Target, a heavy-metal-associated domain-containing protein from Erysipelotrichaceae: MKKILQLRGMMCSCCEVRVANCLRNVPGVSDAGADFHTNQAWIMCIPETSEADLKEAVRQAGYELISIKDPVFH

Starting binder, a 125-residue nanobody (VHH): DVQLVESGGGLVNPGGSLRLSCAASGRTSRLNAIGWFRQAPGKEREFVVAINVVFEGDDAVSLEGRFTISRDNAKNTVYLQINSLRPEDTAVYYCASNTGPNWRGIVQREAVDYWGQGTLVTVSS

Here is the predicted structure of the unmutated complex.
């Protein structure tokens, strides 16, 4: 399933790579991408993926997880 | 896997308007952006405009006032509104989509993962 992460703190394209890599390391996440222009990321994940694990991964990368949402195309 | 089906092409008079549609089906959760390229006779396929299909935000984007791309999220469909049509707009218009991590990468045709078959727009002179 795909989920959308609203973040805070991405300032450049290098931040996109750092965020995507950190999210890919979260158990249950198979793929990820990010867009610093809007401070959002997407993940492909299993339903059991822990929100707390996502929040910690983002925090350890130097950013903040604000909310999780569903994608607009389903 | 993923299918992109364009519609809405045709013959129009200069100064007229046309709306192209691109309906996405199949494993559409893989898509990050949908956009439009066009190929005029004797020219290379070139990027026109795109919109992300993942993130919340504006459901429409205008480019230079003549082109507006919009999305209908409930239908997994993207539209291209072309106003003030000119003979130079005559081309086959292709729907395109990518799955790469950066949706904005769709501007590079090499990053396009799925193509539609194209719809012809002819602007009479």
């Amino acid at each position: 399933m795909k989920k959308i992460l609203q973040l805070r703190g991405m300032m450049c394209s290098c931040c996109e790579v750092r965020v995507a890599n950190c999210l890919r390391n979260v158990p249950g996440v198979s793929d990820a991408g990010a867009d610093f222009h809007t401070n959002q990321a997407w993940i492909m994940c299993i339903p059991e993926t822990s929100e707390a694990d996502l929040k910690e991964a983002v925090r350890q990368a130097g950013y903040e997880l604000i909310s999780i949402k569903d994608p607009v195309f389903h | 896997d993923v299918q992109l089906v364009e519609s809405g092409g045709g013959l129009v008079n200069p100064g007229g308007s046309l709306r192209l549609s691109c309906a996405a089906s199949g494993r559409t959760s893989r898509l990050n952006a949908i956009g439009w390229f066009r190929q005029a006779p004797g020219k290379e396929r070139e990027f026109v405009v795109a919109i992300n299909v993942v993130f919340e935000g504006d459901d429409a984007v205008s480019l230079e006032g003549r082109f507006t791309i919009s999305r209908d999220n409930a239908k997994n469909t993207v539209y291209l509104q072309i106003n003030s049509l000119r003979p130079e707009d005559t081309a086959v218009y292709y729907c395109a989509s990518n799955t790469g991590p950066n949706w904005r990468g769709i501007v590079q045709r090499e990053a396009v993962d799925y193509w539609g078959q194209g719809t012809l727009v002819t602007v009479s002179s």

The site spanned the target's strands around Lys2, Ile4, Asp35 and Trp42, a neighbouring helix, the His37 loop and the C-terminal stretch from Lys69 to His74. The nanobody's CDR1 lay by target Lys2, CDR2 ran along target Val72 and Phe73, and CDR3 reached target Asp35 and His37. Numbering is sequential along each chain, not by an antibody scheme.

All structures and binding outcomes were computed, not measured. Each trial mutated the working design, the best binder up to that point.

Trial 1 combined V53W, V54F and F55T in CDR2 with W103R in CDR3, and was predicted to weaken binding greatly. No reliable pose emerged. Val53 and Val54 had made backbone hydrogen bonds with target Phe73 and Val72, while Phe55 and Trp103 had both rested on target Asp35. Enlarging the valines while removing both aromatics probably spoiled the fit, though no single mutation could be blamed.

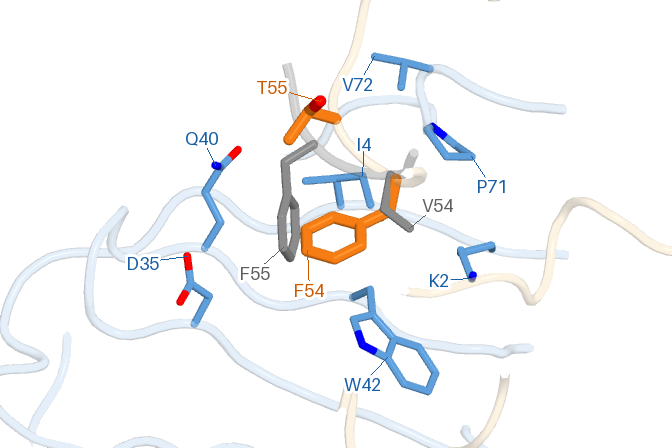
V54F and F55T laid onto the earlier pose near target Ile4, Trp42 and Val72, with old side chains gray, new ones orange and target residues blue. Throughout, dashed lines are the polar contacts of just the one model drawn; the text goes by what most predictions agree on, which may be fewer bonds.

In trial 2, the set T28N, N32I, V53Q and P101L was predicted to underperform the working design by a wide margin. The complex could not be modelled with confidence. Asn32 had hydrogen-bonded to target Lys2, which an isoleucine side chain cannot do, and glutamine put a polar group where Val53 had met target Phe73. Either could have contributed.

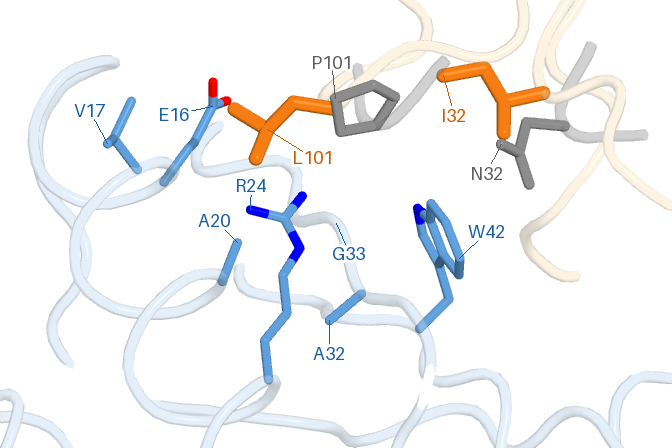
P101L and N32I with target Arg24, Gly33 and Trp42.

Trial 3, with R30D, V53I, E56P and P101G, was likely a setback. Pro56 touched target Val72 but gave up Glu56's salt bridge to target Lys69. Binder positions 53 and 54 both lost their backbone hydrogen bonds to the target's tail. Gly101 kept the backbone bond to target Trp42, and CDR3 gained hydrogen bonds to target Ala34 and Asp35, apparently too little to compensate.

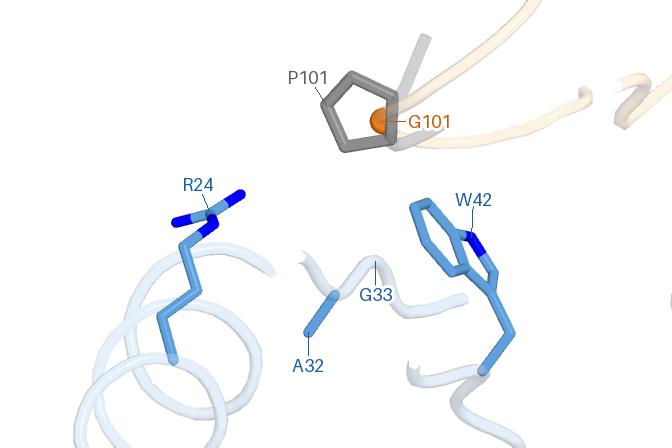
P101G with target Arg24, Ala32, Gly33 and Trp42.

In trial 4, predicted affinity after F55D stood far below that of the working design. No dependable pose remained. Phe55 had packed against target Ile4, Asp35, Gln40, Ala41 and Trp42. Aspartate removed that broad nonpolar surface and brought a negative charge near target Asp35, so this patch probably needed a large, uncharged side chain.

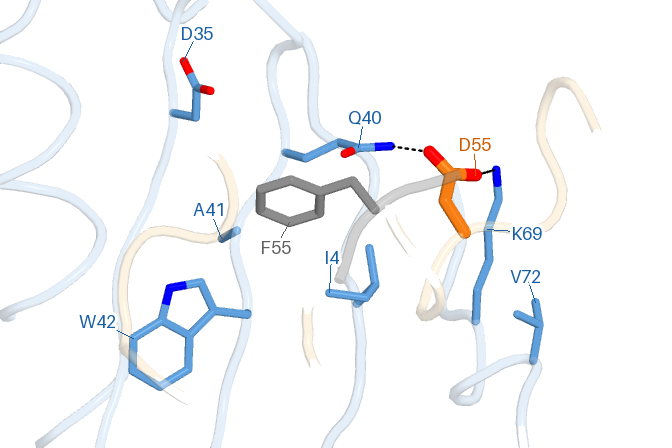
F55D with target Ile4, Asp35, Gln40, Ala41 and Trp42.

Trial 5 made I34L in CDR1, which would be expected to come out about level with the working design if tested. Leucine lay against target Phe73 as isoleucine had, and the binder's framework Arg71 also met that ring. The position seemed to accept a differently shaped hydrophobic side chain, but Ile34 was kept.

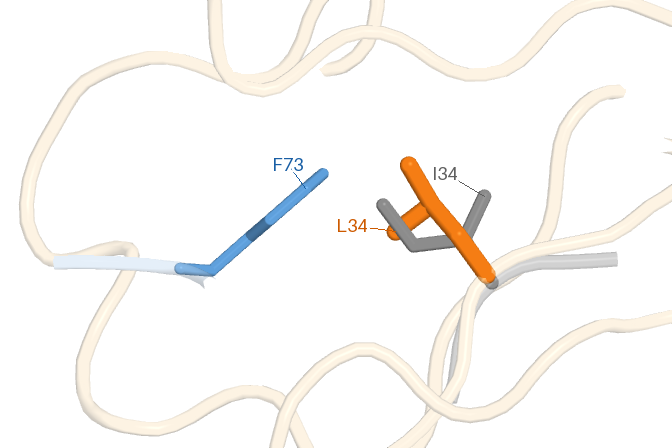
I34L with target Phe73.

The N102D variant of trial 6 was predicted to be a weaker binder than the working design. Asn102 had only grazed target Glu16 and Ala34, and aspartate made no lasting contact. Binder Thr28 lost its hydrogen bond to target His74 and Trp103 its packing on target Asp35, although Glu56 gained a backbone bond to target Gln40. A negative charge may have been unwelcome so near Glu16.

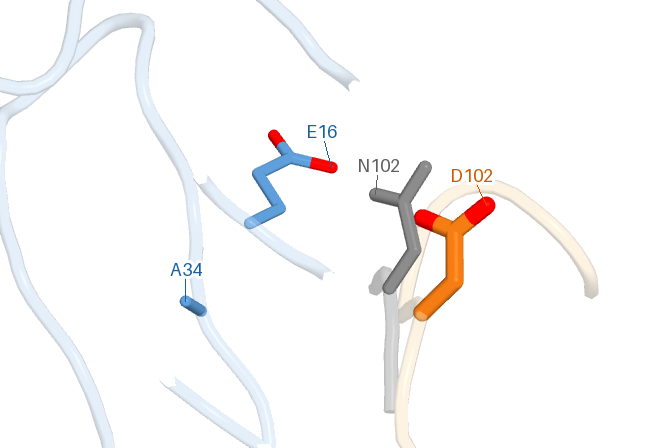
N102D with target Glu16 and Ala34.

Trial 7 brought together S29G, N32R, P101G and R104S, and was predicted to weaken binding severely. Its placement on the target was uncertain. Serine could not replace Arg104's salt bridge to target Asp35 and was probably too short to reach target His37. Arginine at position 32 would also put a positive charge beside target Lys2. These effects were not separated.

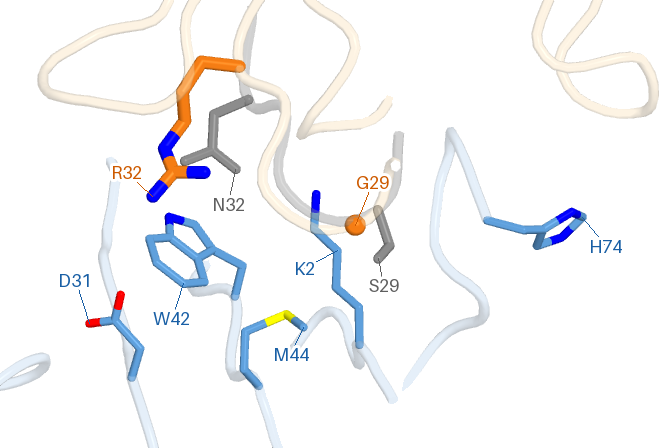
S29G and N32R with target Lys2, Trp42 and Met44.

In trial 8, the single mutation V53L was predicted to underperform the working design badly. Leucine still touched target Phe73, but the backbone hydrogen bonds from binder positions 53 and 54 to target Phe73 and Val72 were gone. Framework Asn73 also lost contact with target Val72. Valine's compact, β-branched shape, well suited to strands, probably helped hold this backbone pairing.

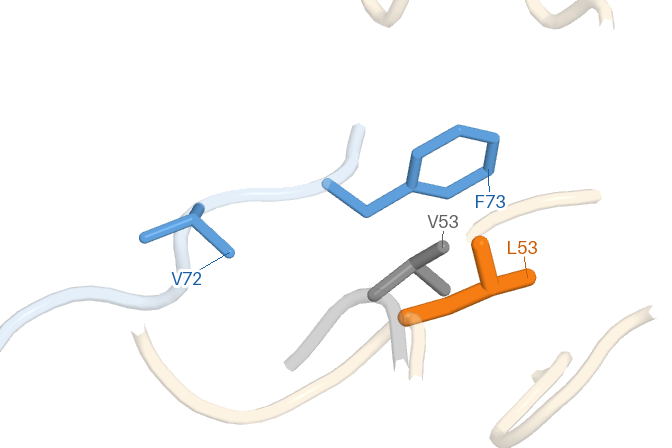
V53L with target Val72 and Phe73.

Trial 9 paired L31Y with V53A and was likely a major setback. It yielded no trustworthy pose. Leu31 had bonded to target Lys2 through its backbone, which tyrosine could in principle also do. Alanine offered target Phe73 less surface than valine, a plausible cost, but harm from the bulkier tyrosine could not be excluded.

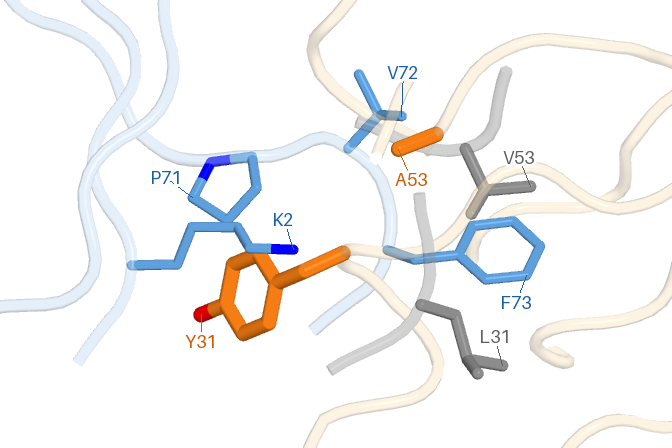
L31Y and V53A laid onto the earlier pose near target Lys2, Val72 and Phe73.

In trial 10, computed affinity after S29E, V53I, P101G and W103Y stood below that of the working design. Each new residue kept its predecessor's contacts, including Ile53's backbone bond to target Phe73. Binder Thr28 lost its hydrogen bond to target His74, while Asn102 gained one to target Ala34, and Val54 and Arg71 added packing. The contacts did not explain the decline.

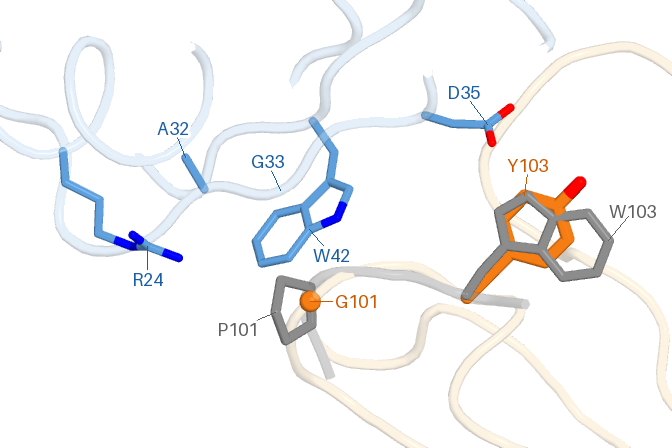
P101G and W103Y with target Gly33, Asp35 and Trp42.

Trial 11 made N32S, which would be expected to fall far behind the working design if tested. Asn32 had both hydrogen-bonded to target Lys2 and packed against target Trp42. Serine lost the bond and only brushed the ring. Polarity alone was apparently insufficient, and the longer, flat amide seemed to suit both partners.

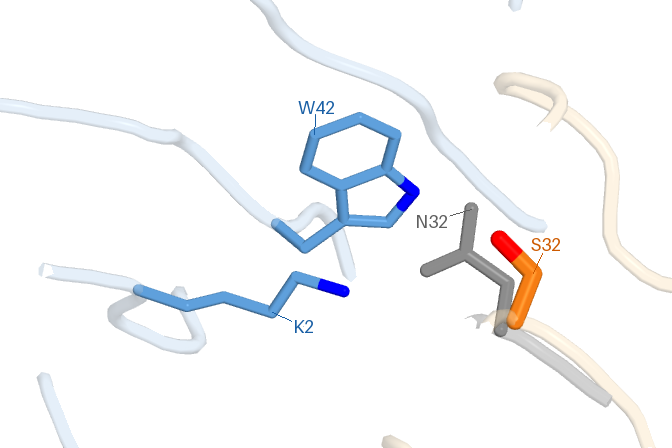
N32S with target Lys2 and Trp42.

The trial 12 variant, carrying S29D, N32G, V54P and R104N, was predicted to be a much weaker binder than the working design. No convincing complex was obtained. Glycine removed the Asn32 side chain, and asparagine removed the charge that Arg104 had paired with target Asp35. Proline, which lacks a backbone NH, may also have disturbed the pairing with target Val72.

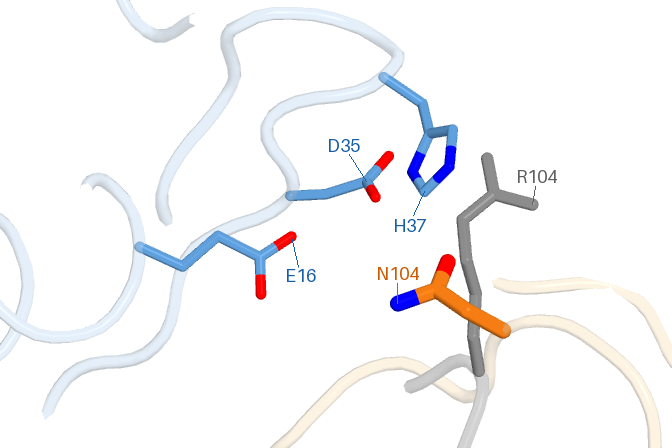
R104N laid onto the earlier pose near target Glu16, Asp35 and His37.

In trial 13, T28N was predicted to leave binding about unchanged. Thr28 had hydrogen-bonded to the backbone of target His74, whereas asparagine made only glancing contact. That bond at the target's very end therefore seemed dispensable, and T28N alone was unlikely to explain trial 2. Thr28 was retained.

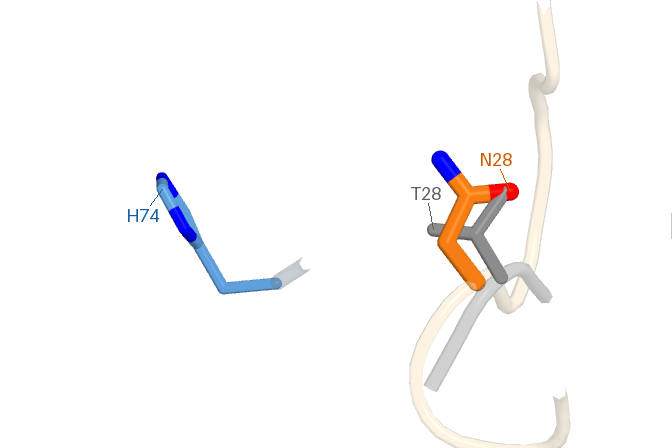
T28N with target His74.

In trial 14, W103Y was predicted to underperform the working design by a large margin. Tyrosine packed on target Asp35 as tryptophan had, so the contacts gave no explanation. The larger indole may have covered the surface better or supported CDR3. The same mutation had accompanied a smaller loss in trial 10, suggesting that its cost depended on context.

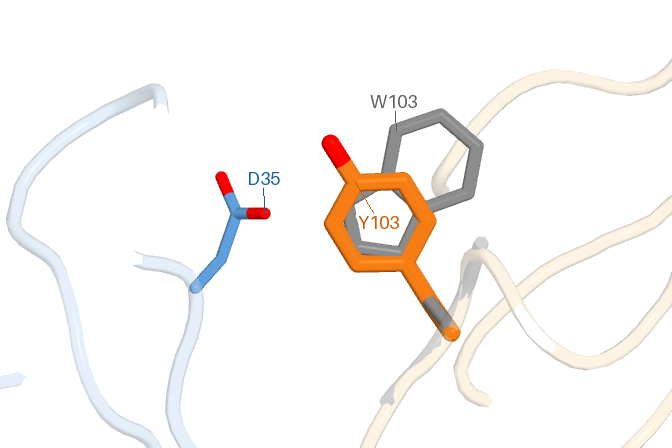
W103Y with target Asp35.

Trial 15, E56Y in CDR2, was likely an improvement. Glu56's salt bridge to target Lys69 gave way to packing against target Ile4, Lys69, Asp70 and Val72. Tyr56 also hydrogen-bonded to the backbone of target Asp70 and, through its own backbone, to target Gln40, while binder Val54 gained contact with target Lys2. A ring with a polar tip apparently suited this mixed surface better than a charge. This became the working design.

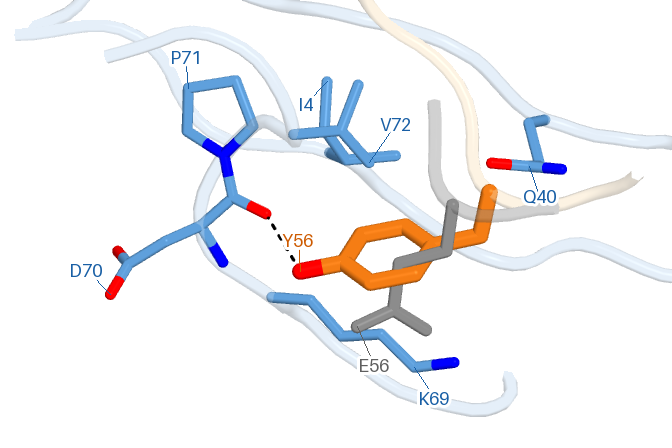
E56Y with target Ile4, Gln40, Lys69, Asp70 and Val72.

In trial 16, predicted affinity after S29D, I34M, V54I and V107D stood above that of the working design. Asp29 kept the backbone bond to target Lys2, whose charge it may have complemented. Met34 stayed on target Phe73, joined by binder Arg71. Ile54 preserved the backbone bond to target Val72 and the packing on target Trp42, trading target Lys2 for Pro71. Asp107 made no persistent contact, and Tyr56 lost target Ile4. The gain could not be assigned to one mutation, and all four were carried forward.

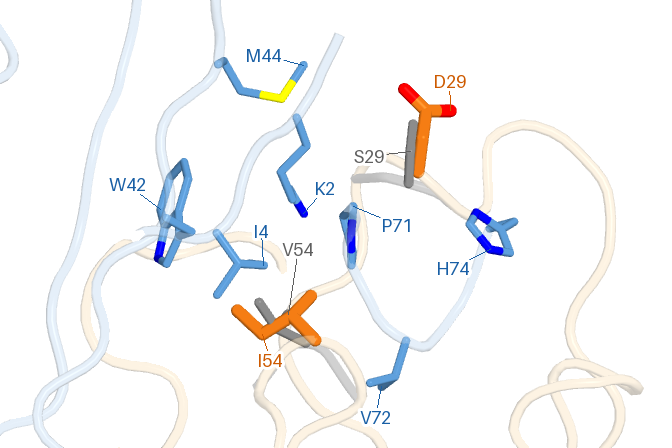
V54I and S29D with target Lys2, Trp42, Pro71 and Val72.

Trial 17 added N102Y and G105D in CDR3, which would be expected to come out ahead of the working design if tested. Neither position had been in steady contact with the target. Tyr102 now packed on target Glu16 and Val17 in the helix, while Asp105 stayed uninvolved. Binder Pro101 gained a backbone bond to target Ala34, and Ile54 reached target Ile4. The added aromatic surface was the likelier cause, though it was not tested alone. Both mutations were kept.

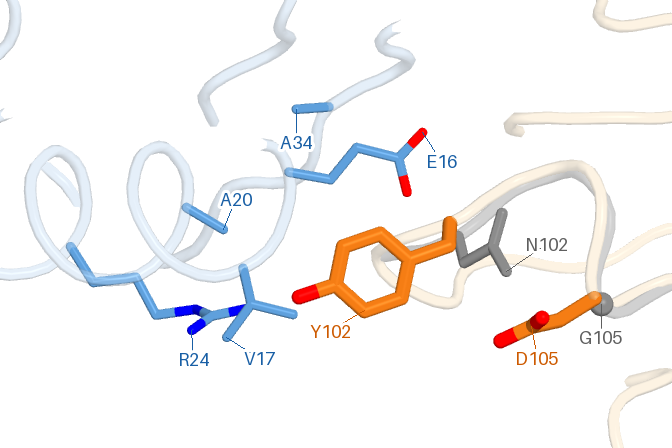
N102Y and G105D with target Glu16, Val17 and Ala34.

The best design overall carried S29D, I34M, V54I, E56Y, N102Y, G105D and V107D. It had a confidently modelled interface and was predicted to bind far better than the starting nanobody.

Final binder: DVQLVESGGGLVNPGGSLRLSCAASGRTDRLNAMGWFRQAPGKEREFVVAINVIFYGDDAVSLEGRFTISRDNAKNTVYLQINSLRPEDTAVYYCASNTGPYWRDIDQREAVDYWGQGTLVTVSS

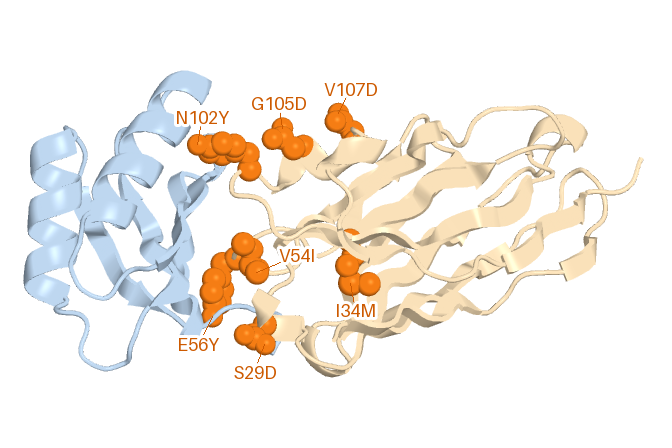
The final complex, with the target pale blue, the binder pale orange and side chains that differ from the start as orange spheres.

For this target, the predictions favored a CDR2 paired backbone to backbone with target Val72 and Phe73, using valine at binder position 53 and valine or isoleucine at 54. They favored Phe55 on the patch around target Ile4 and Trp42, and Tyr56 along target Lys69 to Val72. In CDR1, they favored Asn32 between target Lys2 and Trp42, backbone bonds from positions 29 and 31 to that lysine, and a hydrophobic residue at 34 against target Phe73. In CDR3, they favored Trp103 on target Asp35. With evidence only from combined mutations, they also supported Pro101 by target Ala34 and Trp42, Tyr102 against the helix, and a positive Arg104 by target Asp35 and His37.

The predictions argued against aspartate at binder positions 55 or 102, leucine at 53, and smaller side chains at 32 or 103. They favored preserving those close fits while adding packing at neighbouring positions.